# A minibinder along the sheet edge of a Brevibacillus thioesterase

The surface covered by the binder comprised the edge of a β-sheet, a neighbouring helix and a loop near the end of the chain. It belonged to our target, a thioesterase family protein from Brevibacillus.

The target sequence: MSGTACGSPRLAGIFSRGRELSNYDENKPASTDKRGESMPFSPFEIRVQPESIHDGHVNNVQYMAFLEQARQPWYHYFSRLGFRSFVARLQAEYKKEAFLGDVLLIHSSIERVGNTSFVLRQLIRNQRDELVLQAEVTFVAICARTGEKIRVPDELRQQA

The starting minibinder, 89 residues long: GHNWTVESVDIRIGIPDLAKPKPTATVAITVKVKVEDGDHSATFTVAKEKTFSLKGLDTFEERYEKYNKEPRKARFKALDEVFDEVRKS

Here is the predicted structure of the unmutated complex.
């Protein structure tokens, strides 16, 4: 399996050079994987703008865009590890409304790792540390060259 | 009108075998909505489904690009439609 689809996480065919893969502060990261590669850091910050507002609060659809924006650093991280992913499921629970001028912090972390799938948990909290939304995003790991399902790399398993 | 709130969204995406030449994919969205009118409330589930095809694309890269875009578009469109249906009721 691991040798047939994409081989090692260091398969060069899908990596660009590392500088394009960092979506967060160039300051020193708090943690790295065993190979010295930076992991994405939480939280991802969004200041609620007027275009996100419908009927006095953040539009329900807008939260999906916020979650997707917060996942971009993770997609770059997956690419550095040598695999691509597809979202197979997104489950979100709306807990509290958000309003114009709120500062939303999105914390993303690996919740569970299966054989070819894994779950990223995303929590949105406002500036008062109140939970606004919680989500689980289920991914399928695939070979960047062939699209075949592959075993989730050990790096993600160690981060669960 | 009614007072309504979204309680949850569940989006399921059928992952096609992109190594095959004629993959199709389905995006299914279920939204749980609570509607309140005075002392009474009810919970509704509203669902939408969209199917798209990746046939006619020669390479895995082309199929991956389309697949990556289409489920995203389908999600946002379907959510907008569900919310419009709730507002009109």
């Amino acid at each position: 399996m691991s040798g047939t689809a994409c081989g090692s996480p260091r398969l060069a065919g899908i990596f660009s050079r590392g500088r394009e893969l960092s979506n967060y502060d160039e300051n020193k990261p708090a943690s790295t994987d065993k190979r010295g590669e930076s992991m994405p850091f939480s939280p991802f910050e969004i200041r609620v703008q007027p275009e996100s507002i419908h009927d006095g609060h953040v539009n329900n659809v807008q939260y999906m865009a916020f979650l997707e924006q917060a996942r971009q650093p993770w997609y770059h991280y997956f690419s550095r590890l040598g695999f691509r992913s597809f979202v197979a499921r997104l489950q979100a629970e709306y807990k509290k409304e958000a309003f114009l001028g709120d500062v939303l912090l999105i914390h993303s972390s690996i919740e569970r790792v299966g054989n070819t799938s894994f779950v990223l948990r995303q929590l949105i909290r406002n500036q008062r540390d109140e939970l606004v939304l919680q989500a689980e995003v289920t991914f399928v790991a695939i070979c960047a060259r062939t699209g075949e399902k592959i075993r989730v790399p050990d790096e993600l398993r160690q981060q669960a | 009108g009614h007072n309504w709130t979204v309680e949850s969204v569940d989006i399921r995406i059928g992952i096609p075998d992109l190594a095959k030449p004629k993959p199709t994919a389905t995006v299914a969205i279920t939204v749980k909505v609570k509607v309140e009118d005075g002392d009474h409330s009810a919970t509704f589930t509203v669902a939408k489904e969209k199917t798209f095809s990746l046939k006619g694309l020669d390479t895995f890269e082309e199929r991956y690009e389309k697949y990556n875009k289409e489920p995203r578009k389908a999600r946002f469109k379907a959510l907008d439609e569900v919310f419009d249906e709730v507002r009109k009721s």

All structures and binding outcomes were computed rather than measured.

In the starting model, the binder's first strand extended the sheet, with E7, V9, I11 and I13 making backbone hydrogen bonds to target Y94, A92, L90 and A88. The binder's helix lay alongside, presenting aromatic and charged side chains. Each mutant of the binder was built on, and compared with, the best design so far, called the baseline.

## The helix and its surroundings

The first mutant combined T5S and R75M: a probable improvement in binding. Position 5, on the first strand, made no lasting contact either way. On the helix, R75 had sat near target R71, positive beside positive, whereas methionine rested against target M64. Trading repulsion for a nonpolar contact plausibly helped, though neither mutation was tested alone. Both entered the baseline.

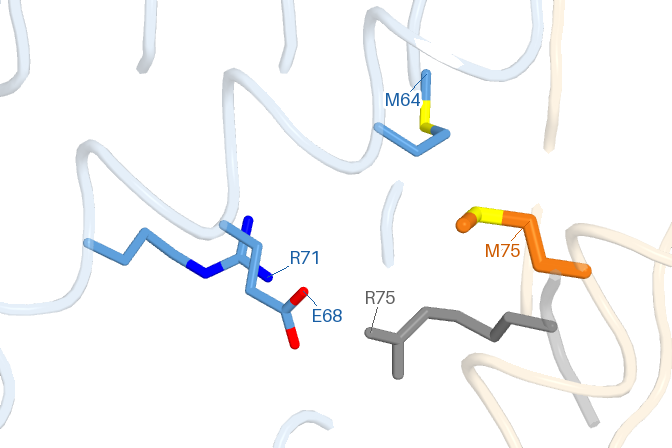
R75M beside target M64, E68 and R71, with the old side chain gray, the new one orange and target residues blue. Here and below, any dashes link polar atoms that lie close in one sampled model; the text goes by what most predictions agree on, which may be fewer bonds.

With V6Y and L18N, binding was likely to be comparable. Tyrosine kept the strand valine's contacts with target N60 and Y94. In the following loop, asparagine exchanged leucine's contacts with target F86 and G147 for a hydrogen bond to the backbone of target T146, while binder F83 reached target H54. Gains and losses may have cancelled, and the baseline stayed.

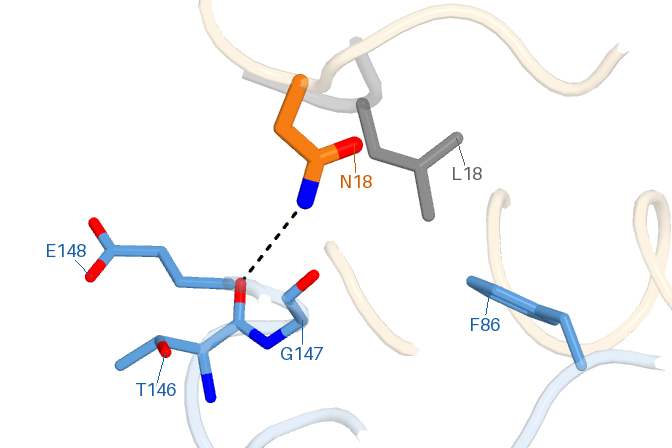
L18N with target F86, T146, G147 and E148.

As a result of E36K, P71E and D84E, predicted affinity increased. Position 36, on the second strand, and position 84, on the helix, had no steady target partner, and the new E71 only grazed target V87. Binder L79 gained a contact with target M64 as M75 lost its own, and binder I13 stopped nestling against target A88. These shifts offered no clear explanation, but all three mutations were carried forward.

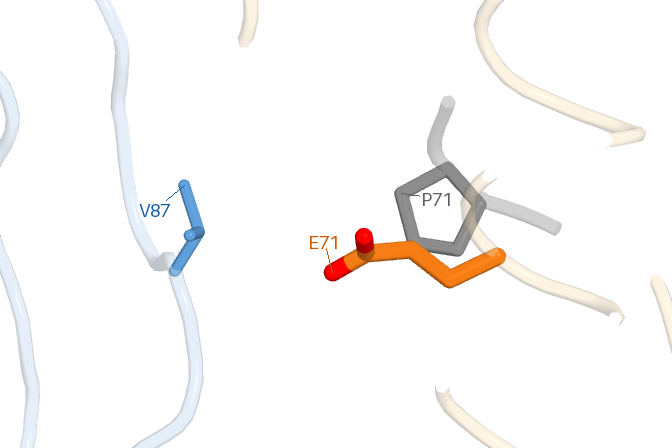
P71E near target V87, with the old binder laid onto the new pose.

The helix was next changed by E71V, R72K and F83H, and modelled binding suffered. V71 no longer brushed the target. Lysine preserved the salt bridge to target E68 but lacked arginine's snug fit. F83 had lain against target N60 and V61, whereas the more polar histidine only skimmed target H54 and N60. Looser packing may have been the cost, and the set was dropped.

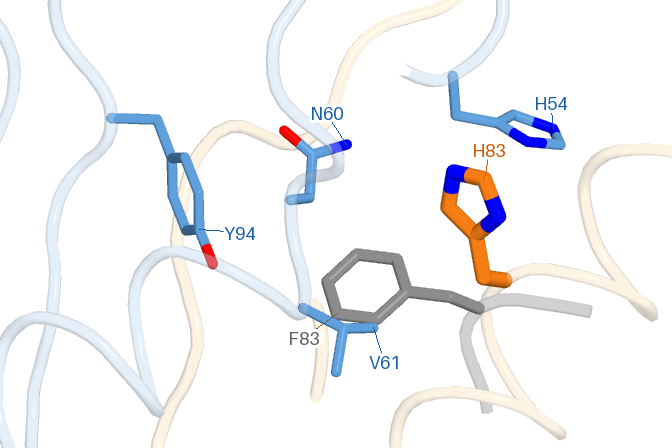
F83H with target H54, N60, V61 and Y94.

## The strands

Introducing V35A was predicted to leave binding intact. Neither side chain engaged the target from this position on the second strand. The salt bridge between binder E61 and target R84 disappeared without evident cost, and the baseline was unchanged.

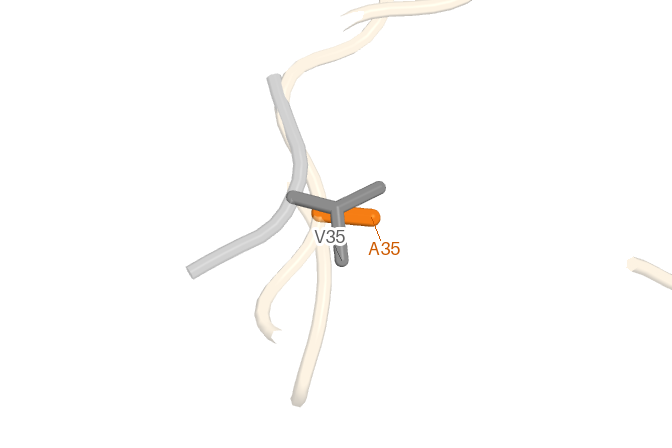
V35A, with no target residue close enough to be drawn.

Then came V9D: a probable impairment. Aspartate retained the backbone bond to target A92 and the contact with target Y94, even adding a hydrogen bond to that tyrosine. Presumably one new bond could not repay the cost of stripping water from a charged group where valine had sat. Aspartate is also a poorer strand former. Valine stayed.

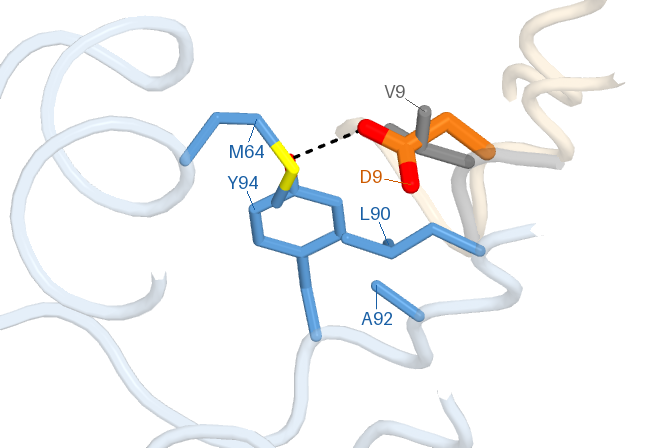
V9D among target M64, L90, A92 and Y94.

## The first half of the helix

With F60Y, binding was expected to be much the same. Tyrosine covered the target loop from A144 to G147 just as phenylalanine had, and its hydroxyl found no new partner. It was not adopted.

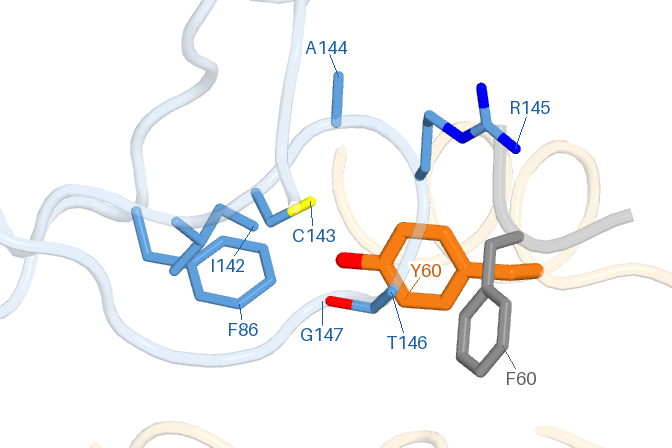
F60Y with target F86 and I142 through G147.

After H2T and F60T, computed affinity held. H2, near the binder's tip, had merely brushed target D55, and threonine lost that touch. The smaller T60 still met target R145 and T146 but no longer A144 or G147. A full ring therefore seemed dispensable here, although the baseline remained as it was.

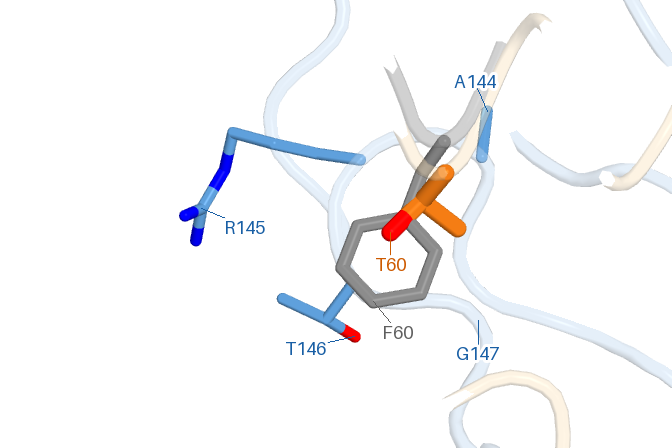
F60T beside target A144, R145, T146 and G147.

The next mutant carried I13L, Y64D and R72K, and what followed was weaker predicted binding. Leucine preserved the strand's backbone bond to target A88, and lysine again kept only the salt bridge to target E68. Y64 had leaned on target R84 and F86 and hydrogen-bonded to the backbone of target S85. Aspartate gave up the latter two partners and paired with R84, which lost its bridge to binder E61. A new ion pair may have been a poor substitute for the ring, but the mutations were not separated, and all were discarded.

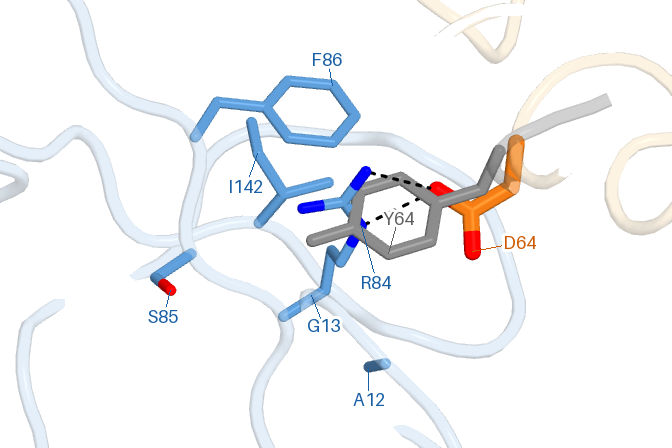
Y64D with target residues including R84, S85, F86 and I142.

Introducing E70V raised predicted binding. Neither residue at this helix position steadily touched the target, yet binder I13 settled back against target A88, and binder A19 met target G147. The benefit was presumably indirect, perhaps through the way the helix sat against the rest of the binder. V70 joined the baseline.

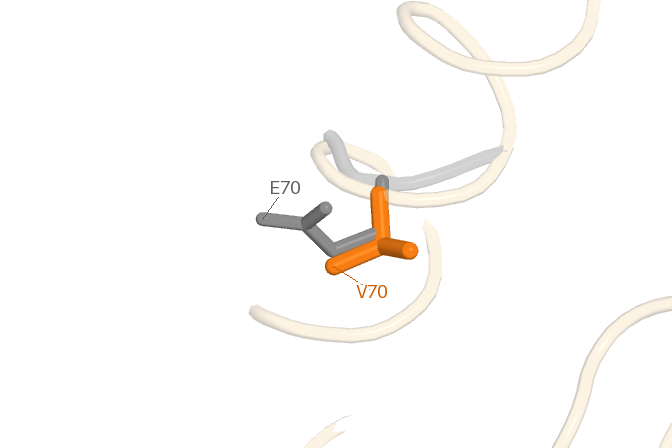
E70V, with no target residue near enough to be shown.

## Charged contacts and their neighbours

E7A, E61M and R72I came together: a probable impairment, and a large one. Alanine kept the backbone bond to target Y94. On the helix, methionine touched target A144 instead of pairing with target R84, and isoleucine lay against target E68 with no charge to offer. The contacts gained with E70V also vanished. Leaving E68 without a polar partner from the binder may have contributed, though no single cause was isolated. None was kept.

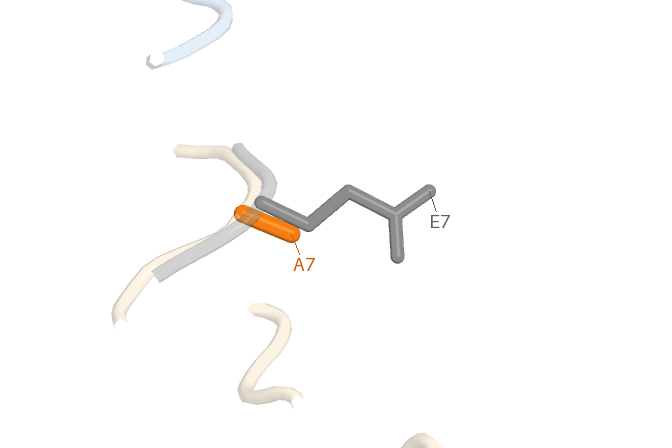
E7A, with no target residue within drawing range.

With R12W and R72N, binding was likely to be similar. Tryptophan stayed against target R89 while removing a like-charge pairing on the strand. Asparagine replaced the salt bridge to target E68 with a hydrogen bond. Either a neutral polar partner sufficed or the mutations offset each other, and the baseline stood.

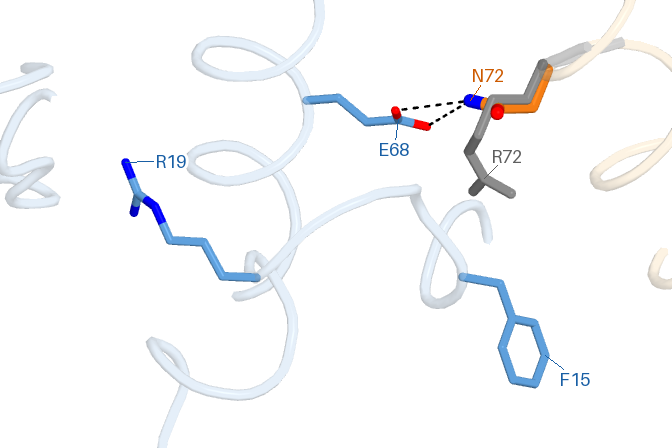
R72N with target F15, R19 and E68.

Following E61D, predicted affinity held steady. The shorter acid hardly reached target R84 and A144, losing the salt bridge, while binder E71 formed one with target R17. That might have compensated, though V35A had already suggested that the R84 bridge was expendable. Glutamate remained.

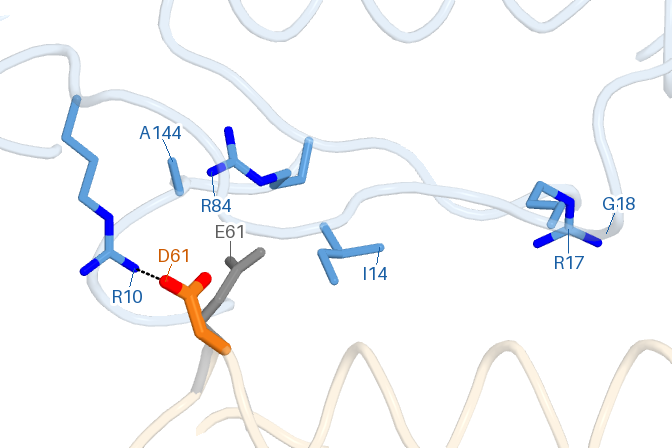
E61D with target residues including R17, R84 and A144.

The binder was then changed by R12Y and R87V, with no net effect on modelled binding. Tyrosine lay along target R89 and hydrogen-bonded to it, while valine, at the helix end, lost a faint contact with target H54. Once more, relieving the like charges at position 12 brought no evident gain, and neither mutation was retained.

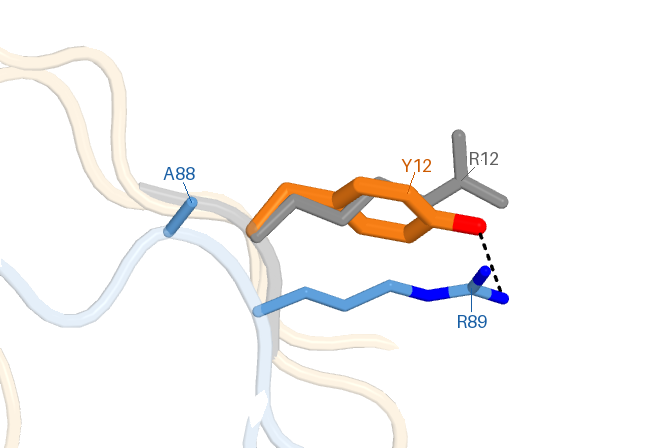
R12Y beside target A88 and R89.

Introducing V6M, D10L and E61W was expected to leave binding about level. Methionine kept valine's partners, target N60 and Y94. Leucine rested on target R89 and Q91, and tryptophan on target I14 and R84, each in place of a salt bridge. Broader surface contact may have made up for the lost charge pairs. The baseline did not move.

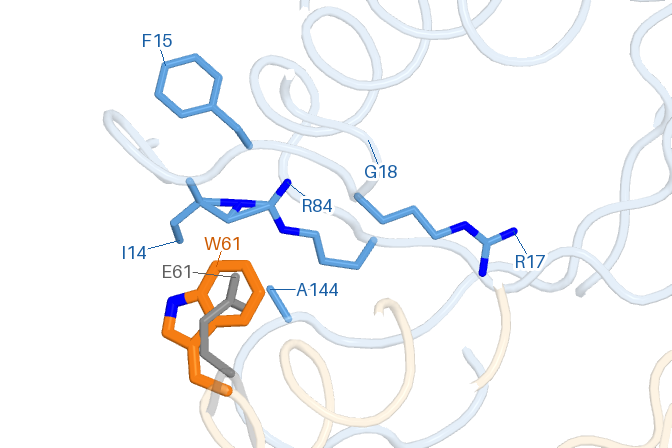
E61W with target residues including I14, R17, R84 and A144.

V9A, D10T and F83L gave a probable steep loss of binding, and the pose shifted. A9 lost both the backbone bond to target A92 and the contact with target Y94, only grazing target L90, against which binder I11 no longer packed. Threonine touched target R89 without a salt bridge, while leucine kept phenylalanine's partners, target N60 and V61. Given V9D, suspicion fell on position 9, where alanine may have been too small to seat the strand. The set was rejected.

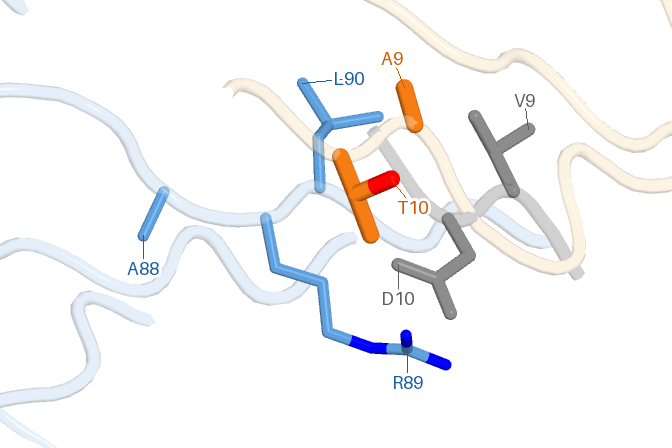
V9A and D10T near target A88, R89 and L90, with the old binder laid onto the new pose.

## The whole interface

The best design carried T5S, E36K, E70V, P71E, R75M and D84E. It was predicted to bind far better than the start, with a confidently modelled interface, although none of these six residues made a steady target contact in that model.

Its sequence: GHNWSVESVDIRIGIPDLAKPKPTATVAITVKVKVKDGDHSATFTVAKEKTFSLKGLDTFEERYEKYNKVERKAMFKALDEVFEEVRKS

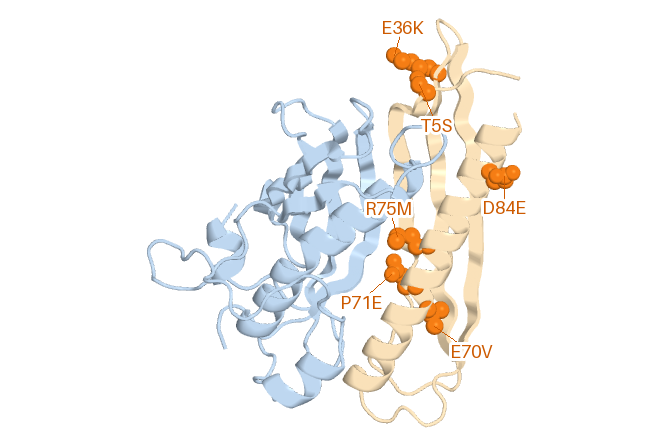
The final complex, with the target pale blue, the binder pale orange and side chains that differ from the start as orange spheres.

The predictions favored a strand paired to the target's sheet through binder positions 7, 9, 11 and 13, with nonpolar, β-branched valine at 9. Along the binder's helix, they favored keeping aromatic Y64 and F83 and a polar partner for target E68 at 72, though that evidence came from combined mutations. Binder I15, Y67, F76 and L79 supplied further nonpolar contacts but were never varied. Valine was preferred to glutamate at 70, while positions 6, 12, 60 and 61 accepted several side chains.

The clearest thing to avoid was aspartate at binder position 9. Less certainly, the predictions also disfavored alanine there, a positive charge at 75 beside target R71, and replacing both of the helix's salt bridges with nonpolar residues at once.